# Shaping a minibinder against ribosomal protein uL24

A lone tyrosine sits among the lysines, arginines and histidines of our site on uL24, a protein of the bacterial large ribosomal subunit. Facing it is a helical minibinder of 74 residues.

Target sequence: MRVKMHVKKGDTVLVASGKYKGRVGKVKEVLPKKYAVIVEGVNIVKKAVRVSPKYPQGGFIEKEAPLHASKVRPICPACGKPTRVRKKFLENGKKIRVCAKCGGALDTEE

Starting binder: GPEDEELEDRIDDALNDFAWDFAEAESEREKERLRRRYRRRIKRLLMEMGGMSDEEADRMAFRLIRMVVPMVEQ

In silico complex, binder last:
């Protein structure tokens, strides 16, 4: 049995604990196997790279490193607050994420 | 179907709530209380909605808790 995280790529999240507490950013990538996310502009590290076709001069690149998902909280687009996520099945059978505080949709698909 | 997906969603919701509460905990005593509380909640879901035996549900709940917030303090 695997754990499915409540955050998705594109969500705006608040970093609620740890070194980057208070930062807000968009989720660039979700890493379910590590229970982690990559948040745009957060946890940037320098990574040494060897000479290769992708990095023909080698050197260092700056890249967001994974942040444990327990440290982030999605921000509800309707009420603007960090929120726990719940699931709701629509009448057409589709599942959406909803804000636990206000009930607003976190999945805003048109 | 939707009933199977509902169990998985409730387990996932509980685990993500556990991760949230665990991140806010300020003492090892509170962290331990949270582990026990959520282990019982997940065990109950696995038994009542998942049809697992008491022993199977408890072992699975323990594994799920450890997967989400591993006890690595080194």
């Amino acid at each position: 049995m695997r754990v499915k995280m409540h955050v998705k790529k594109g969500d705006t999240v608040l970093v609620a604990s740890g070194k980057y507490k208070g930062r807000v950013g968009k989720v660039k990538e979700v890493l379910p196997k590590k229970y982690a996310v990559i948040v745009e502009g957060v946890n940037i590290v320098k990574k040494a790279v060897r000479v290769s076709p992708k990095y023909p001069q080698g050197g260092f690149i700056e890249k967001e490193a994974p942040l444990h998902a327990s440290k982030v909280r999605p921000i509800c687009p309707a009420c603007g607050k960090p929120t726990r996520v719940r699931k709701k099945f629509l009448e057409n059978g589709k599942k959406i994420r909803v804000c636990a505080k206000c009930g607003g949709a976190l999945d805003t698909e048109e | 179907g939707p009933e199977d997906e509902e169990l998985e969603d409730r387990i996932d919701d509980a685990l993500n709530d556990f991760a949230w509460d665990f991140a806010e905990a300020e003492s090892e005593r509170e962290k331990e209380r949270l582990r026990r509380r959520y282990r019982r909640r997940i065990k109950r879901l696995l038994m009542e909605m998942g049809g697992m035996s008491d022993e199977e549900a408890d072992r699975m709940a323990f594994r799920l808790i450890r997967m989400v917030v591993p006890m690595v303090e080194q």

All structures here are modeled, and every verdict on binding is computed from those models rather than measured. Each trial alters the template, meaning the best design so far, and changes are always to the binder.

## 1. Positions 19 and 24

What do A19→G and E24→D do? In helix 1, A19 rests against the target's Y35 and S70, while E24 forms a salt bridge with its R73.

Prediction: The design ranks about level, so the template stays.

D24 keeps the salt bridge, G19 only grazes S70, and binder N16 loses its hydrogen bonds. New backbone hydrogen bonds from helix 3 to target H68 and S70 may compensate.

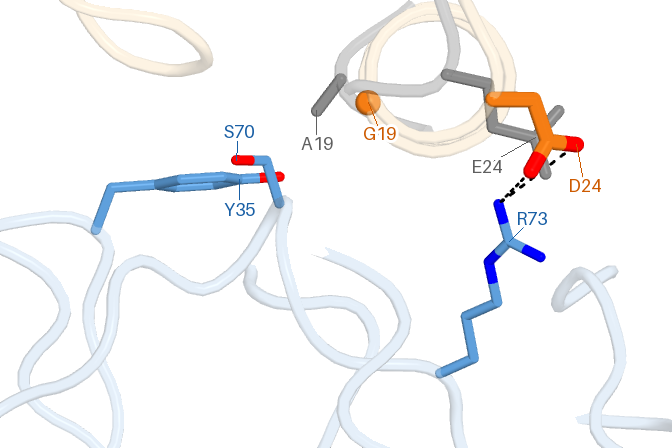
A19→G and E24→D, with old side chains in gray, new ones in orange, and target Y35, S70 and R73 in blue. These views use one predicted model apiece and draw its polar contacts as dashes; only those that persist from model to model count as bonds in the text.

## 2. Positions 21 and 68

How do D21→Q and V68→F fare? D21 pairs with target R84, and V68, in helix 3, lies against target V3 and Y35.

Prediction: The variant ranks lower and is dropped.

No reliable pose emerges, so contacts cannot explain the result. Lost charge and added bulk are both possible causes.

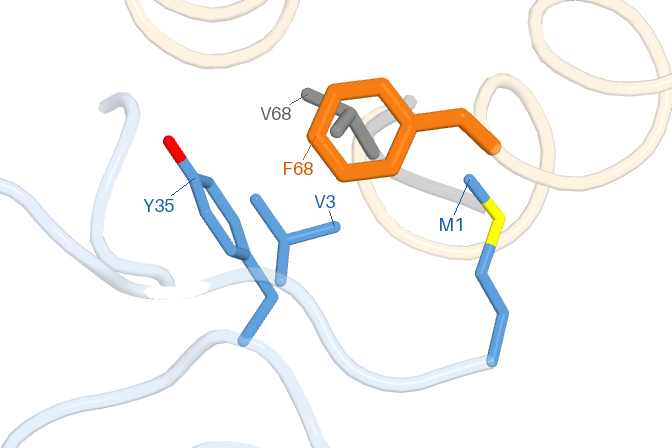
V68→F with target M1, V3 and Y35.

## 3. Positions 12 and 13

What follows from D12→Q and D13→E in helix 1? D12 leans on target K4, and D13 makes a salt bridge with target K87.

Prediction: The pair is predicted to boost binding greatly, and both changes enter the template.

Q12 hydrogen-bonds to the target's backbone at R2 and K4. E13 does so at K87 while lying along R86, and binder E8 gains a salt bridge to K4. Longer side chains plausibly bring the backbone within reach, though neither change can be credited alone.

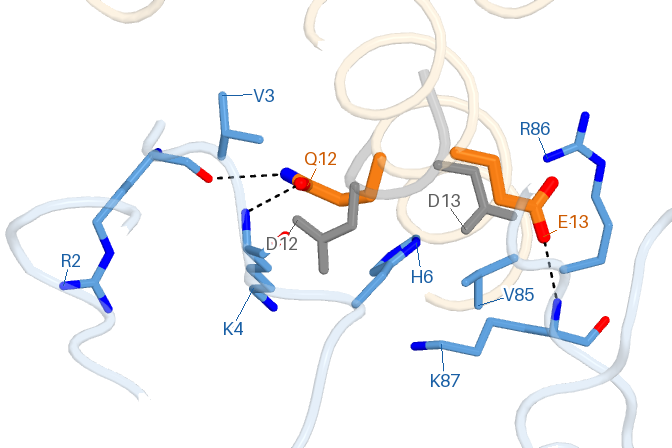
D12→Q and D13→E with target R2, K4, R86 and K87.

## 4. Positions 12 and 67

What about Q12→Y with M67→I? Q12 holds the target's backbone at R2 and K4, while M67, in helix 3, skims its M1 and V3.

Prediction: This design ranks far lower and is set aside.

Y12 spreads across target K4, M5, H6, V85 and K87 without those hydrogen bonds. I67 meets target V3 and Y35, and the binder shifts. The added packing seems a poor substitute for glutamine's bonds.

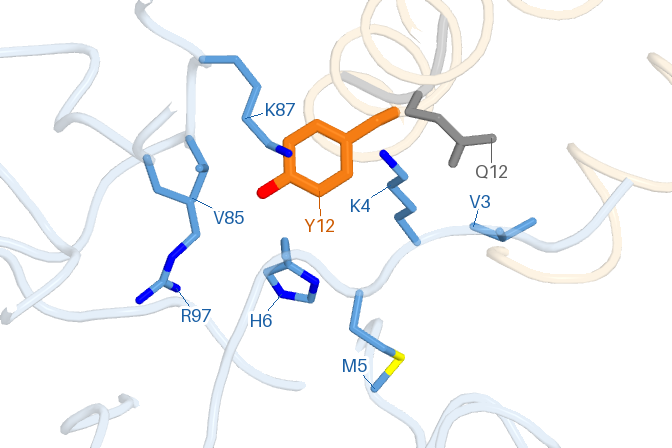
Q12→Y with target K4, M5, H6, V85 and K87.

## 5. Positions 20 and 22

How does helix 1 take W20→L and F22→L? W20 lies against target R73 and R84; F22 has no lasting contact.

Prediction: The design is predicted to bind far better and becomes the template.

L20 settles against target S70 and R73, L22 stays off the interface, and binder Y38 gains a hydrogen bond to R84. A smaller residue at 20 may let the surfaces fit more closely, although L22 could contribute indirectly.

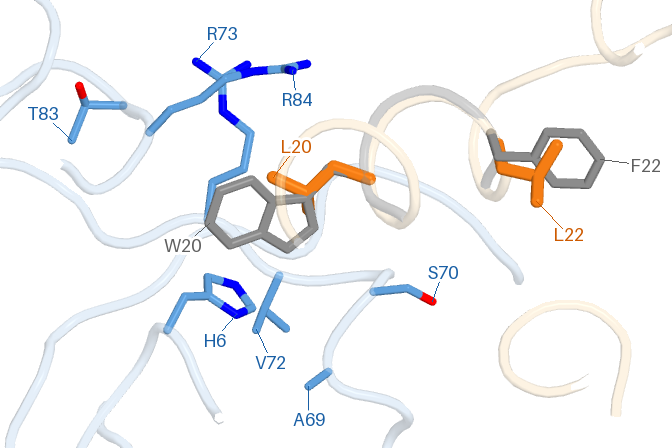
W20→L and F22→L with target S70, R73 and R84.

## 6. Positions 13, 19 and 23

What comes of E13→D, A19→K and A23→V? E13 bonds to the backbone of target K87, A19 brushes target Y35 and S70, and A23 sits on S70.

Prediction: Together they are predicted to diminish binding sharply, and none is kept.

D13 trades the backbone bond for a salt bridge to K87, K19 hydrogen-bonds to Y35, and V23 still meets S70. Shorter reach at 13 or crowding where the alanines were could be responsible.

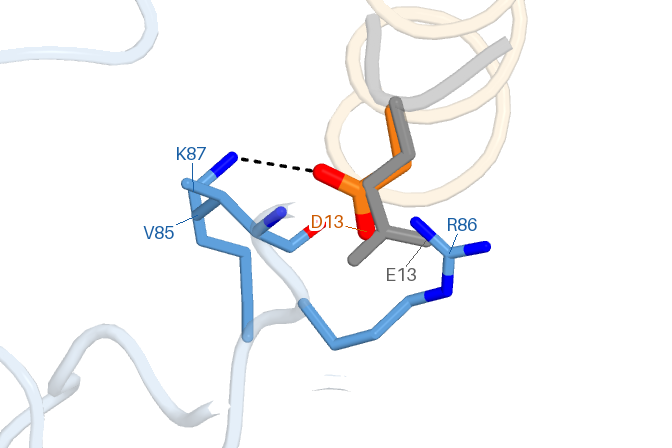
E13→D with target V85, R86 and K87.

## 7. Positions 6, 56 and 70

What do E6→I in helix 1 and E56→R and P70→A in helix 3 bring? None of the old residues touches the target consistently.

Prediction: The trio ranks higher and is carried forward.

I6 just reaches target F89, the other two remain out of contact, and binder M71 gains packing against target H68. The contacts explain little. Replacing proline, which disrupts helical hydrogen bonding, might steady the helix around M71.

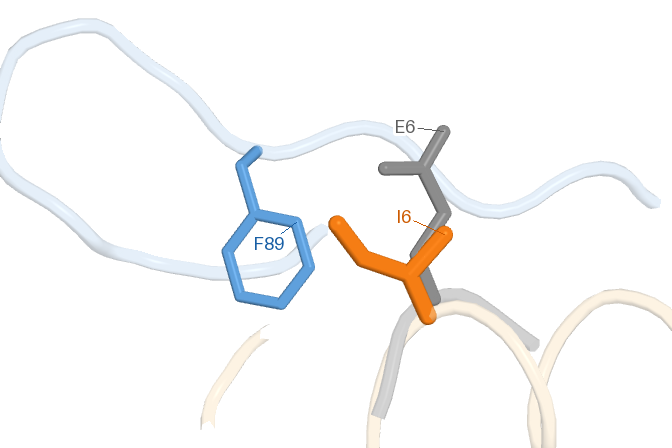
E6→I with target F89.

## 8. Positions 31 and 66

How do K31→R in helix 2 and R66→M in helix 3 fare? Neither old residue has a steady partner on the target.

Prediction: The ranking hardly moves, and the template stands.

The replacements also lack partners, which probably explains the indifference.

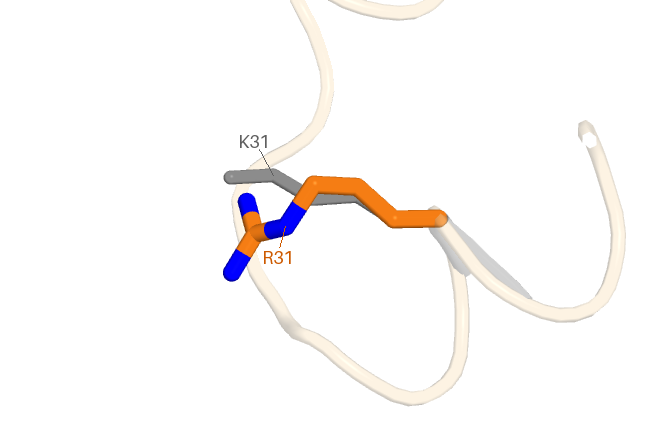
K31→R, with no target residue near enough to draw.

## 9. Positions 12 and 17

What happens with Q12→W and D17→W? Q12 bonds to the target's backbone at R2 and K4, and D17, midway along helix 1, bridges its R84 and R86.

Prediction: The variant is predicted to bind far worse and is discarded.

W12 covers target M1 through K4 but keeps only the R2 bond. W17 lies against both arginines and bonds to the backbone of target V85, yet cannot form salt bridges. Extra surface apparently fails to repay the lost polar pairings.

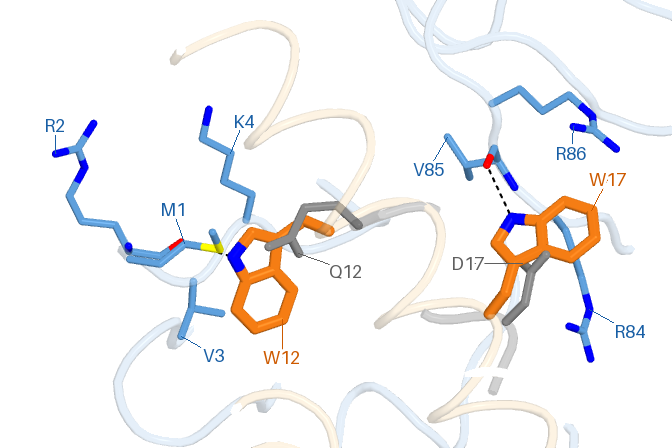
Q12→W and D17→W with target R2, K4, R84 and R86.

## 10. Positions 8 and 13

Where do E8→D and E13→F lead? E8 pairs with target K4, while E13 touches target R86 and bonds to the K87 backbone.

Prediction: The result ranks lower, leaving the template in place.

The shorter D8 loses its salt bridge. F13 rests on R86 and K87, but its ring cannot replace the hydrogen bond. Either loss could contribute.

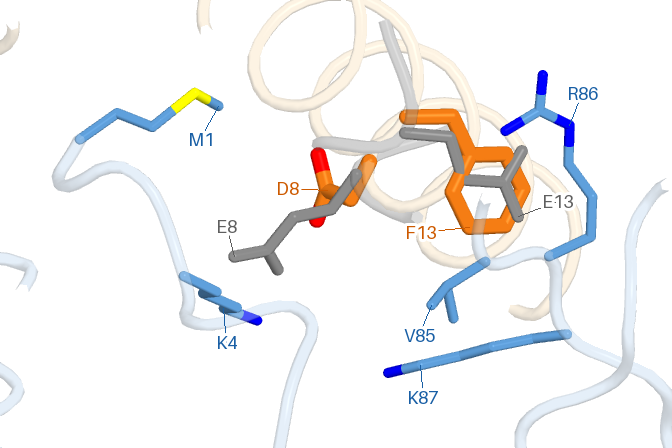
E8→D and E13→F with target M1, K4, R86 and K87.

## 11. Positions 16 and 20

What is the effect of N16→Q and L20→Q? N16 touches target H6 and hydrogen-bonds to Y35 and the K4 backbone; L20 contacts target S70 and R73.

Prediction: Expected binding is much the same, so neither is adopted.

Q16 keeps the K4 bond but loses the one to Y35. Q20 bonds to H6, and binder D21 and E24 gain salt bridges with R73, perhaps balancing the losses.

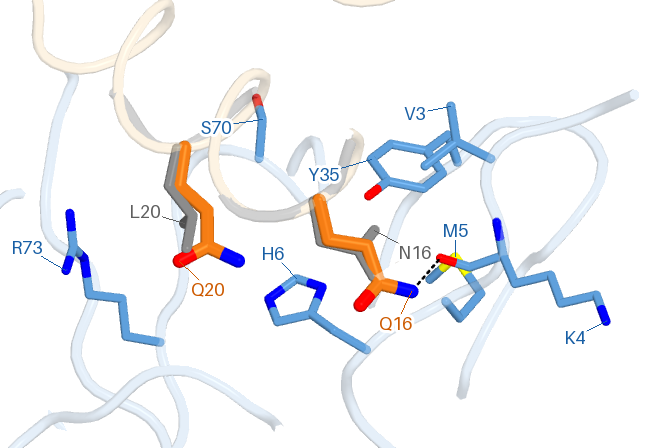
N16→Q and L20→Q with target K4, H6, Y35, S70 and R73.

## 12. Positions 71 and 72

How does the end of helix 3 respond to M71→V and V72→N? M71 spans target V3, Y35 and H68, while V72 grazes H68 and S70.

Prediction: The design roughly ties with the template, which stays.

V71 retains the Y35 contact and a backbone hydrogen bond to H68, and N72 remains peripheral. Binder M67 now meets V3, possibly covering for the shorter side chain.

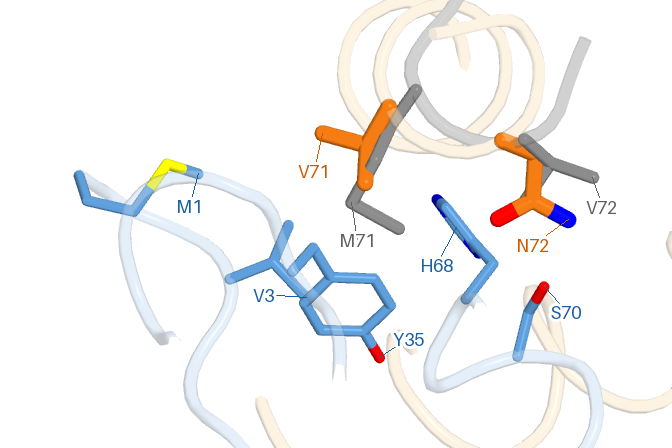
M71→V and V72→N with target V3, Y35, H68 and S70.

## 13. Positions 12, 31 and 55

What do Q12→N, K31→R and E55→R do? Of the old residues, only Q12 steadily engages the target, at R2 and K4.

Prediction: There is no clear difference in rank, and the template is retained.

N12 keeps the K4 backbone bond but not the R2 one, suggesting that a shorter amide can serve. Binder E8 also loses its salt bridge, which points toward F13 as the likelier problem in trial 10.

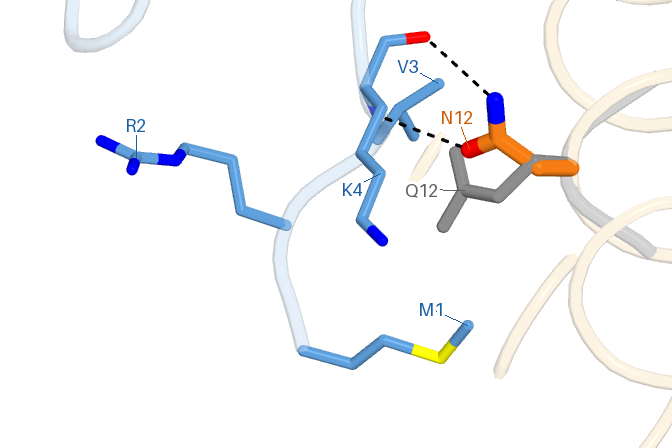
Q12→N with target M1, R2, V3 and K4.

## 14. Positions 9, 17 and 71

What follows from D9→G, D17→S and M71→I? D9 pairs with target K95, D17 with target R84 and R86, and M71 touches target V3, Y35 and H68.

Prediction: The combination ranks far lower and is not kept.

Those salt bridges vanish, as does the one from binder E5 to K95, while I71 still meets V3 and Y35. Removing acids opposite so positive a surface is the likely cost, though glycine may also loosen helix 1.

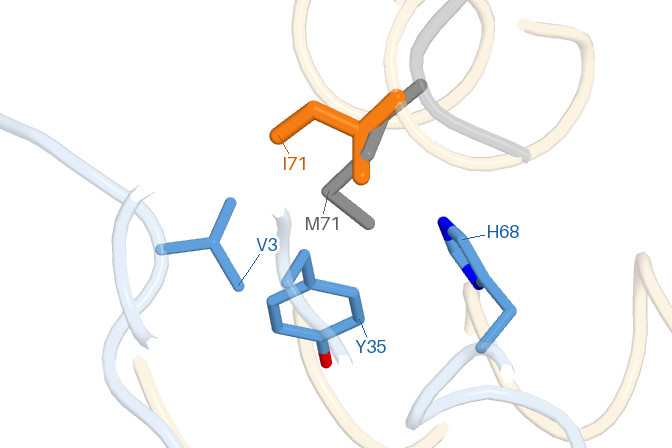
M71→I with target V3, Y35 and H68.

## 15. Positions 24 and 26

What about E24→M and E26→K? E24 now rests on target A16, and E26, in the following loop, has no stable contact.

Prediction: Modeled binding is essentially unchanged, and the template carries on.

M24 touches A16 as well, so that contact seems not to need a charge.

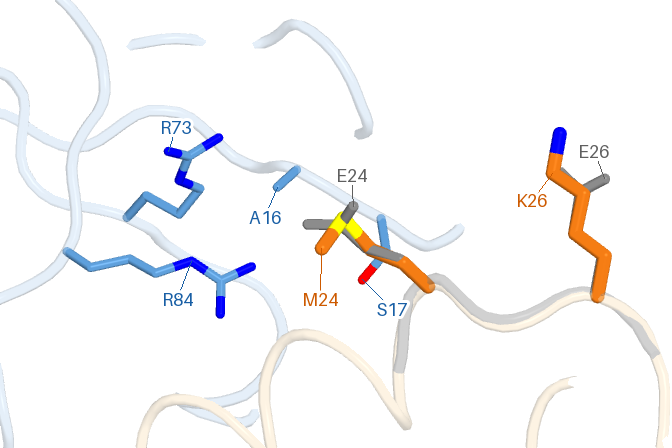
E24→M and E26→K with target A16, S17, R73 and R84.

## 16. Positions 16 and 23

How do N16→L and A23→L play out? N16 hydrogen-bonds to target Y35 and the K4 backbone, and A23 sits against target S70.

Prediction: They are predicted to diminish binding greatly, and both are dropped.

L16 touches target V3 and H6 but forms neither bond. L23 reaches target S70 and K71, while binder L20 loses its hold on S70. Both the missing amide and crowding near S70 are plausible causes.

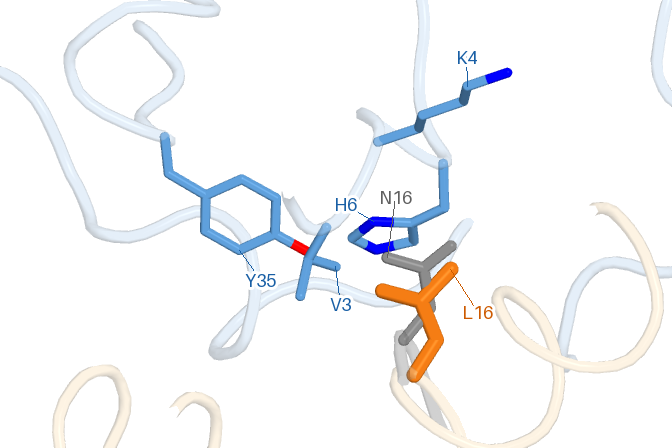
N16→L with target V3, K4, H6 and Y35.

## 17. Positions 24, 68 and 71

What comes of E24→S, V68→F and M71→W? On the target, E24 meets A16, V68 skims V3, and M71 covers V3, Y35 and H68.

Prediction: The variant is predicted to bind worse, so the template holds.

S24 makes only faint contact. Both rings press on V3 and Y35, but packing on H68 is lost and binder L15 parts from V3. The aromatics may be crowding helix 1.

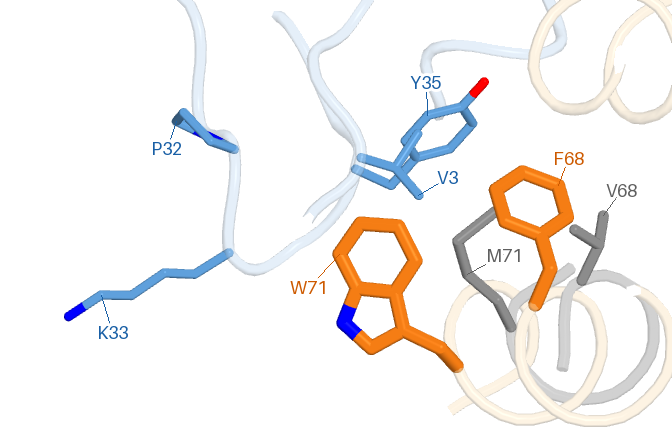
M71→W and V68→F, with the old binder overlaid on the new pose, beside target V3, P32, K33 and Y35.

## The best design

The template from trial 7 is the overall best. It carries E6→I, D12→Q, D13→E, W20→L, F22→L, E56→R and P70→A, ranks far higher than the start, and has a confidently modeled interface.

Final binder: GPEDEILEDRIQEALNDFALDLAEAESEREKERLRRRYRRRIKRLLMEMGGMSDERADRMAFRLIRMVVAMVEQ

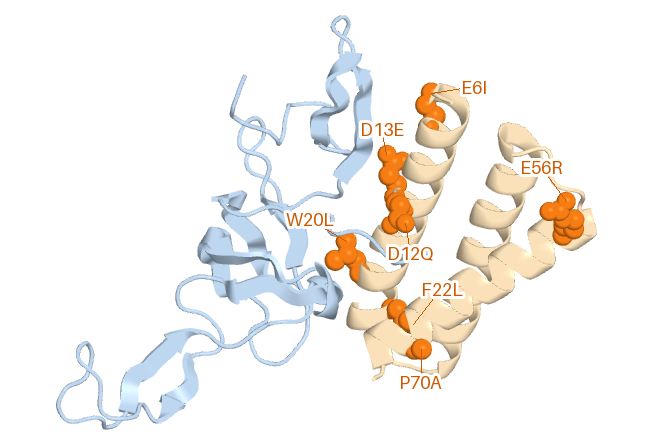
The final complex, with the target pale blue, the binder pale orange and side chains that differ from the start as orange spheres.

## What this target wants

Because the changes come in groups, single-position lessons are inferences. The predictions favor an acidic helix 1, with binder E5 and D9 facing target K95, D17 facing R84 and R86, and D21 facing R84. They also favor side chains that hydrogen-bond to the target's backbone: glutamine or asparagine at binder positions 12 and 16, and glutamate at 13.

Packing scores best with modest side chains. Binder L20 and A23 suit the area around target S70, with glutamine also tolerated at 20. Binder L15 meets target V3, and M71 spans V3, Y35 and H68. Binder positions 24, 26, 31 and 66 look permissive.

The predictions disfavor designs with aromatics at binder positions 12, 13, 17, 20, 68 or 71, valine or leucine at 23, leucine at 16, or the acids at 9 and 17 removed.